The target is a cupin domain-containing protein from Cloacibacillus.

Target sequence: MRRPIIKNMFREEHFTAGDRCELAEVLHPMRTALPYDSYSLSHAYVEAGGRTLPHRLIKASETYVVLSGEAVIHIDGESVSLEAGSCAVVPPGAEQFIVNRGQKKLEFLCIVTPPWSAGDEEVFQAKA

Starting minibinder sequence: NKKKKIAQLQWELFQAIDAIVALLKKIIEAAESGGDPETKKELEEEFKKKVKELYKIAKELKKQ

Computed backbone of the complex, before any changes:
């Protein structure tokens, strides 16, 4: 069945991802019966005082689009402040993590191309 | 009614992301080939515009 699946990403159940953000996968070609197959899309949040673990995607680039809150994203040691409506593009292979700099939940979209896969991700903490 | 609005916004969201991904590929290709700087600048402006559109669509979807 190739009918569109209606998802409201703000009402999807989130889980704790390997990098410790709370994540809901909105679209992934392997799991979503939609014609969009060149990327995956997730909605994510990080609680106040939190951050993601340093990680990288080997083949994929990742675009962050901040929906609310205040963040600093670190990309290969460089830091960039992001506010709602801002974006950052992380190239393949770059070490990345995002820090919630605000007093409320940091919410953002993650657009990963090619689509995210577990085999593409390396998380740098000694143990998970 | 509400279901149709969510479906419309979701379609618009995915269309915007398609455009963003396509623009990103073009921008990377232009940078790697040493292409015309004005063309790269135009692509980057279009990319920023699409990100702003995506943000607005996502905010509207959140209200649903």
């Amino acid at each position: 069945m190739r009918r569109p699946i209606i998802k409201n990403m703000f009402r999807e159940e989130h889980f704790t991802a390997g990098d410790r953000c709370e994540l809901a996968e909105v679209l992934h070609p392997m799991r979503t019966a939609l014609p969009y197959d060149s990327y995956s899309l997730s909605h994510a949040y990080v609680e106040a005082g939190g951050r993601t673990l340093p990680h990288r995607l080997i083949k994929a680039s990742e675009t962050y689009v901040v929906l609310s809150g205040e963040a600093v994203i670190h990309i290969d040691g460089e830091s960039v402040s992001l506010e709602a409506g801002s974006c950052a593009v992380v190239p393949p292979g770059a070490e990345q993590f995002i820090v919630n700099r605000g007093q409320k939940k940091l919410e953002f979209l993650c657009i990963v191309t090619p689509p995210w896969s577990a085999g593409d991700e390396e998380v740098f903490q000694a143990k998970a | 009614n509400k279901k149709k609005k969510i479906a419309q916004l979701q379609w618009e969201l995915f269309q915007a992301i398609d455009a963003i991904v396509a623009l990103l590929k073009k921008i990377i290709e232009a940078a790697e080939s040493g292409g015309d700087p004005e063309t790269k600048k135009e692509l980057e402006e279009e990319f920023k515009k699409k990100v702003k559109e995506l943000y607005k669509i996502a905010k509207e979807l959140k209200k649903q």

All structures and binding changes described here are computational predictions, not measurements.

## Step 1: I17V+K59L

Predicted affinity rises with I17V+K59L, and this variant becomes the parent sequence. In the binder's first helix, the smaller Val17 keeps the contacts of isoleucine with target Tyr39, Leu41 and Ile111. In the second helix, position 59 only grazes target Leu67 as either lysine or leucine. Binder Phe14 loses a backbone hydrogen bond to target Tyr39. These contacts do not explain the gain, and neither swap can be credited alone.

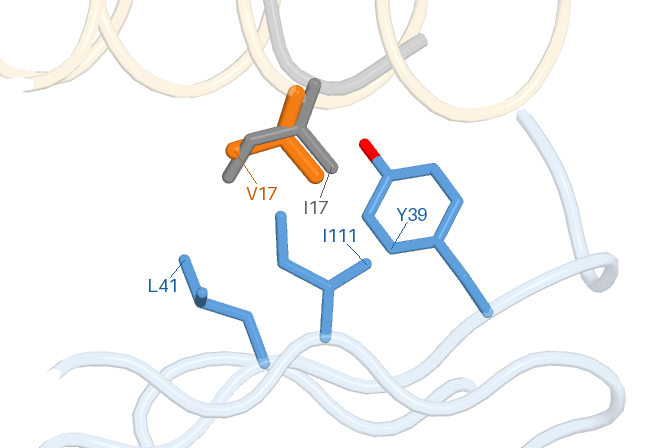
I17V beside target Tyr39, Leu41 and Ile111, with the old side chain gray, the new one orange and target residues blue. In every panel, a dashed line is a polar contact in that particular model; the discussion ignores those that don't recur across predictions.

## Step 2: D18W+K62Y

With D18W+K62Y, predicted affinity falls sharply, and the pair is discarded. In the parent sequence, Asp18 rests against target Tyr36, while Lys62 lies against target Phe10 and forms a salt bridge with target Glu107. The variant cannot be placed reliably on the target. Tyrosine cannot supply that salt bridge and tryptophan adds bulk, so either may contribute.

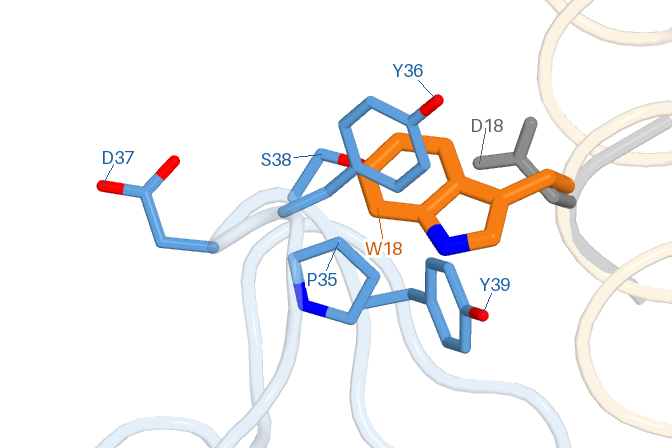
D18W overlaid on the parent's pose, with target Pro35 through Tyr39.

## Step 3: A19E

A19E leaves predicted affinity about the same and is not kept. Neither alanine nor glutamate at this first-helix position contacts the target consistently, which probably explains why the charge is tolerated.

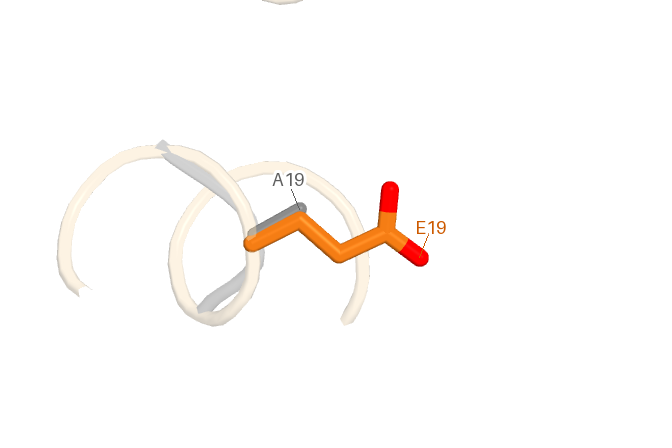
A19E, with no target residue near enough to draw.

## Step 4: I28F

The swap I28F raises predicted affinity and joins the parent sequence. Ile28, late in the binder's first helix, has no stable partner, whereas phenylalanine reaches target Ser61. Binder Ile20 also settles against target Ile111. The larger ring appears to extend the interface onto surface that isoleucine leaves uncovered.

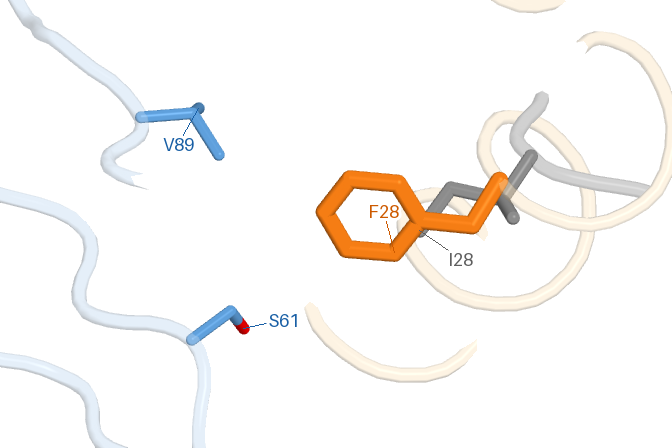
I28F with target Ser61 and Val89.

## Step 5: D18Y

Predicted affinity holds steady with D18Y, so the binder retains Asp18. Tyrosine still lies against target Tyr36 but gives up the aspartate's hydrogen bond to target Tyr39, while binder Phe14 regains its backbone bond to that residue. These changes may offset each other.

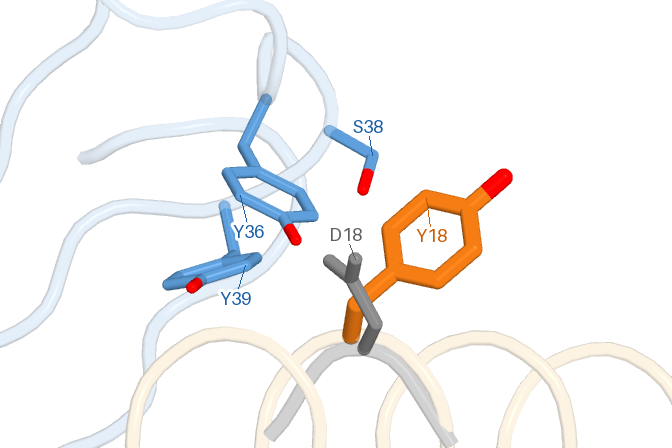
D18Y with target Tyr36, Ser38 and Tyr39.

## Step 6: Q10M

With Q10M, predicted affinity rises, and the swap is carried forward. Gln10, in the binder's first helix, hydrogen-bonds to the backbone of target Ile5 and Lys7. Methionine instead nestles against target Ile6 and Met9. Binder Ile6 also gains contact with target Asn8, and the backbone bond from binder Phe14 to target Tyr39 returns. Nonpolar packing seems to suit this patch better than glutamine's hydrogen bonds, which must compete with water.

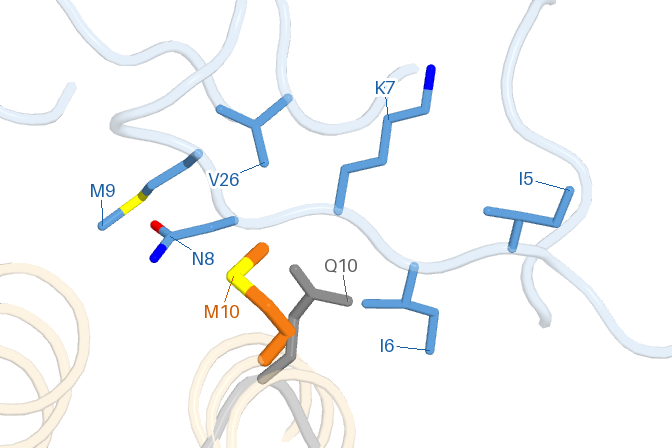
Q10M with target Ile5 through Met9 and Val26.

## Step 7: L61P

L61P causes a large fall in predicted affinity and is dropped. Leu61, near the end of the binder's second helix, contacts target Phe10 and makes a backbone hydrogen bond to target Asn8. Proline keeps the contact but loses the bond. Binder Met10 also shifts from target Ile6 to Lys7, and binder Ile20 leaves target Ile111. Proline may distort the helix, disturbing the fit well beyond its own site.

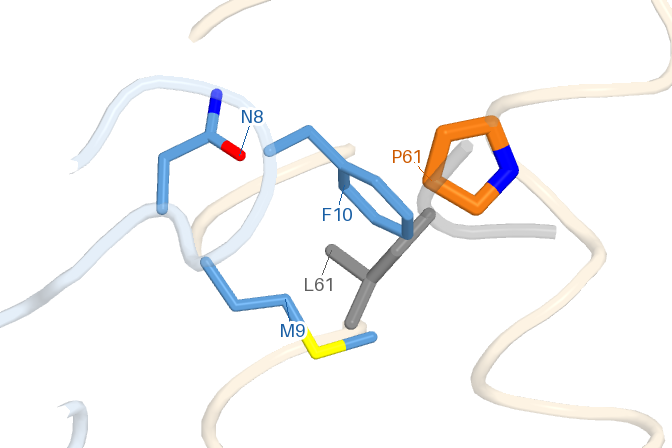
L61P with target Asn8, Met9 and Phe10.

## Step 8: Y55F

Y55F makes little difference to predicted affinity, and the parent sequence stands. Either ring at this second-helix position covers target Leu67, Ala84 and Gly85, suggesting that the tyrosine hydroxyl adds little.

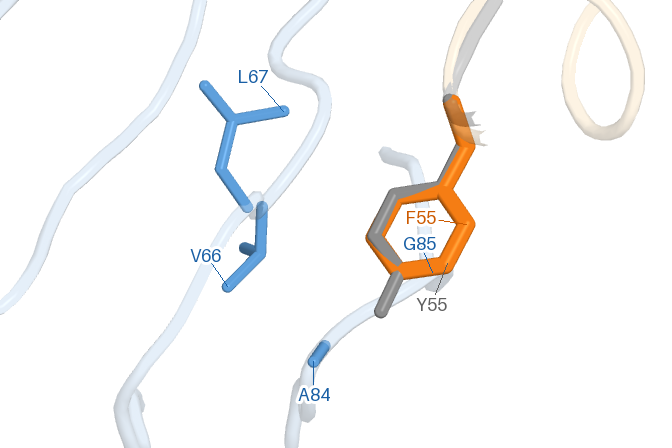
Y55F with target Val66, Leu67, Ala84 and Gly85.

## Step 9: V21L

Predicted affinity falls with V21L, so valine stays. Leucine preserves this first-helix position's contacts with target Tyr39 and Thr113 and adds target Ile111. However, binder Ile20, Phe28 and Phe47 lose their contacts with target Ile111, Ser61 and Val89, respectively. The longer side chain may act as a wedge, gaining a local contact at the expense of the wider interface.

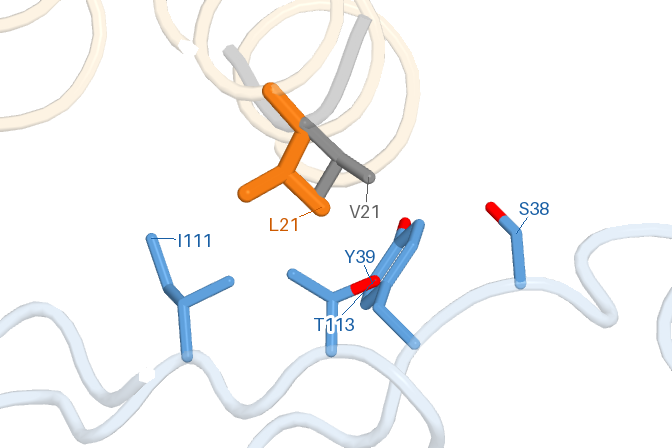
V21L with target Ser38, Tyr39, Ile111 and Thr113.

## Step 10: L24I+L61V

Together, L24I+L61V leave predicted affinity essentially unchanged, and neither is adopted. Binder Leu24 sits against target Val89, whereas isoleucine only brushes target Ser61 and Thr63. Binder Val61 keeps leucine's interactions with target Asn8 and Phe10. Elsewhere, binder Phe28 picks up target Pro91 while binder Ile20 loses target Ile111, so gains and losses may balance.

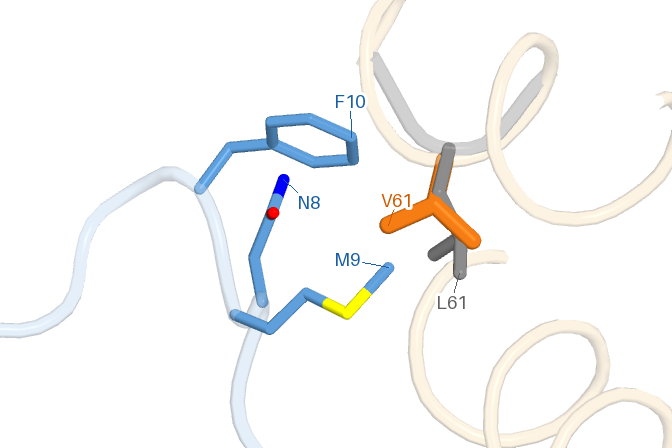
L61V from the paired swap, with target Asn8, Met9 and Phe10.

## Step 11: L61V

L61V alone gives about the same predicted affinity as the parent sequence, which is retained. Valine preserves both the contact with target Phe10 and the backbone hydrogen bond to target Asn8. Set beside the proline result, this suggests that backbone geometry matters more here than exact side-chain size.

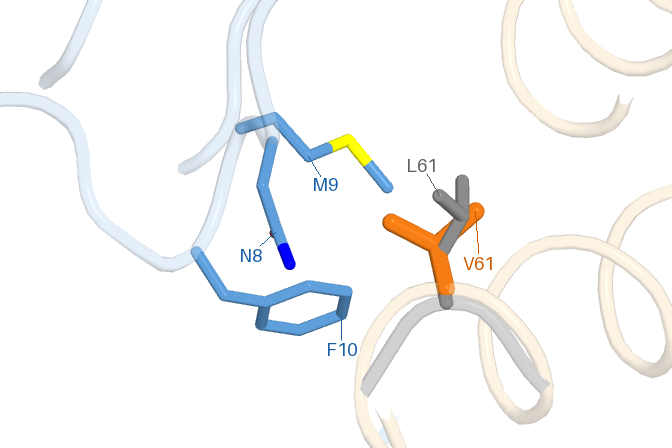
L61V with target Asn8, Met9 and Phe10.

## Step 12: F14L

F14L lowers predicted affinity and is set aside. Phe14, in the binder's first helix, fits among target Val26, Leu27, Leu34, Tyr36 and Leu41. Of these, leucine keeps only Leu27 and Tyr36, though it adds target Ile5 and retains the backbone bond to target Tyr39. Binder Trp11 loses contact with target Tyr36, while binder Asp18 gains a hydrogen bond to target Tyr39. Leucine probably underfills this hydrophobic pocket.

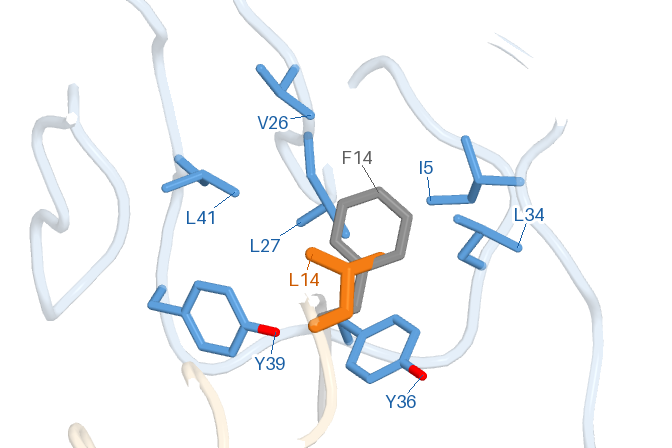
F14L with target Ile5, Val26, Leu27, Leu34, Tyr36, Tyr39 and Leu41.

## Step 13: M10F

After M10F, predicted affinity is roughly level, and methionine remains. The ring trades target Ile6 and Met9 for target Ile5, Lys7, Val26 and Leu27. Neighboring contacts rearrange too, with binder Phe14 gaining target Pro35 and losing target Val26. The region appears to accommodate either large nonpolar side chain in different ways.

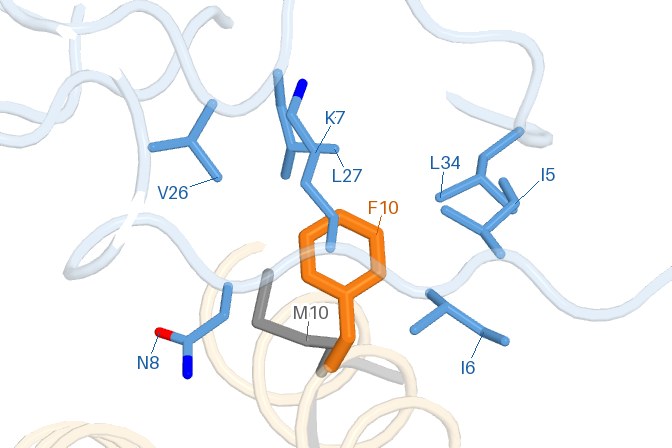
M10F with target Ile5 through Asn8, Val26, Leu27 and Leu34.

## Step 14: M10E+L24Q

Predicted affinity falls with M10E+L24Q, and the parent sequence is kept. Binder Glu10 still touches target Ile6 but loses target Met9, and binder Gln24 exchanges packing against target Val89 for a hydrogen bond to target Thr63. Binder Phe14 also loses target Leu34 and its backbone bond to target Tyr39. Placing polar groups on nonpolar surface is a plausible cost, although the swaps' effects cannot be separated.

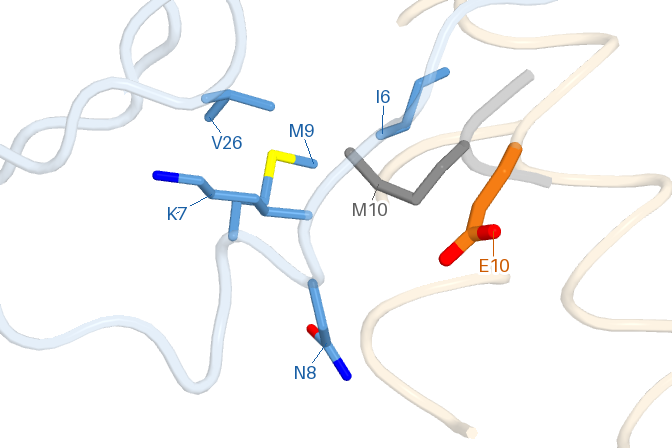
M10E with target Ile6 through Met9 and Val26.

## Step 15: I20V+Y55D

The pair I20V+Y55D brings a steep fall in predicted affinity and is not carried forward. Shortened to valine, binder position 20 scarcely reaches target Ile111. Binder Asp55 only skims target Val66, Leu67 and Gly85, where tyrosine covers Leu67, Ala84 and Gly85. Both swaps remove nonpolar packing, and aspartate puts a charge beside hydrophobic residues, so either or both may be responsible.

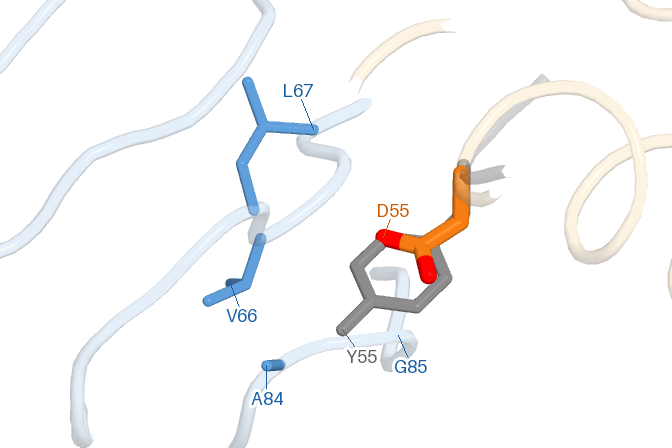
Y55D with target Val66, Leu67, Ala84 and Gly85.

## Step 16: Q15M

With Q15M, predicted affinity falls, and glutamine stays. Both side chains at this first-helix position make only glancing contact with target Tyr36, so the contacts offer no explanation.

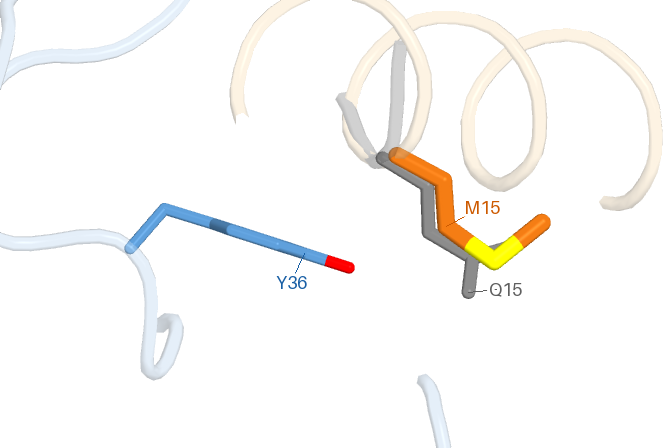
Q15M with target Tyr36.

## The final design and the target's preferences

The best design carries Q10M+I17V+I28F+K59L. Its predicted affinity is far higher than that of the starting design, and its interface is modelled with confidence.

Final sequence: NKKKKIAQLMWELFQAVDAIVALLKKIFEAAESGGDPETKKELEEEFKKKVKELYKIALELKKQ

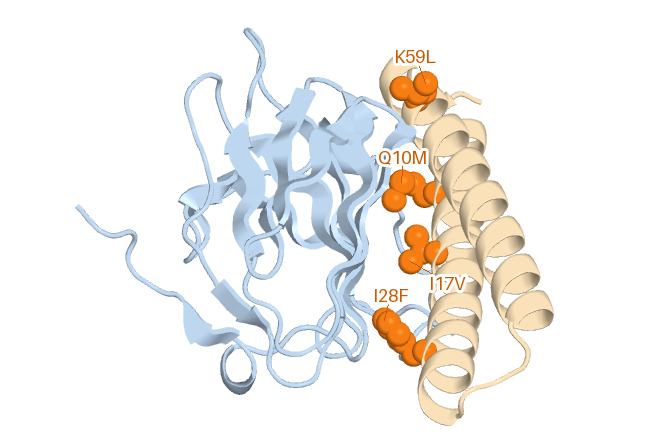
The final complex, with the target pale blue, the binder pale orange and side chains that differ from the start as orange spheres.

The predictions favor a broad, mostly nonpolar face spread over both binder helices. On the first, they prefer phenylalanine to leucine at position 14, in the pocket around target Leu27 and Leu41, and a large nonpolar residue, methionine or phenylalanine, at 10. Compact valines fit at 17 and 21 beside target Tyr39. Binder Ile20 and Leu24 meet target Ile111 and Val89, and a ring at binder position 28 extends the face to target Ser61.

On the second helix, either tyrosine or phenylalanine suits position 55, and leucine or valine suits 61. Binder Phe47, Val51, Leu54 and Ala58 cover the target's strands but are untested, and binder Lys62, which pairs with target Glu107, is never varied alone.

The predictions disfavor proline at binder position 61, leucine at 14 or 21, and methionine at 15. Paired swaps also count against polar residues at 10 and 24, a shorter residue at 20 with aspartate at 55, and tryptophan at 18 with tyrosine at 62, though none of these pairs isolates a cause.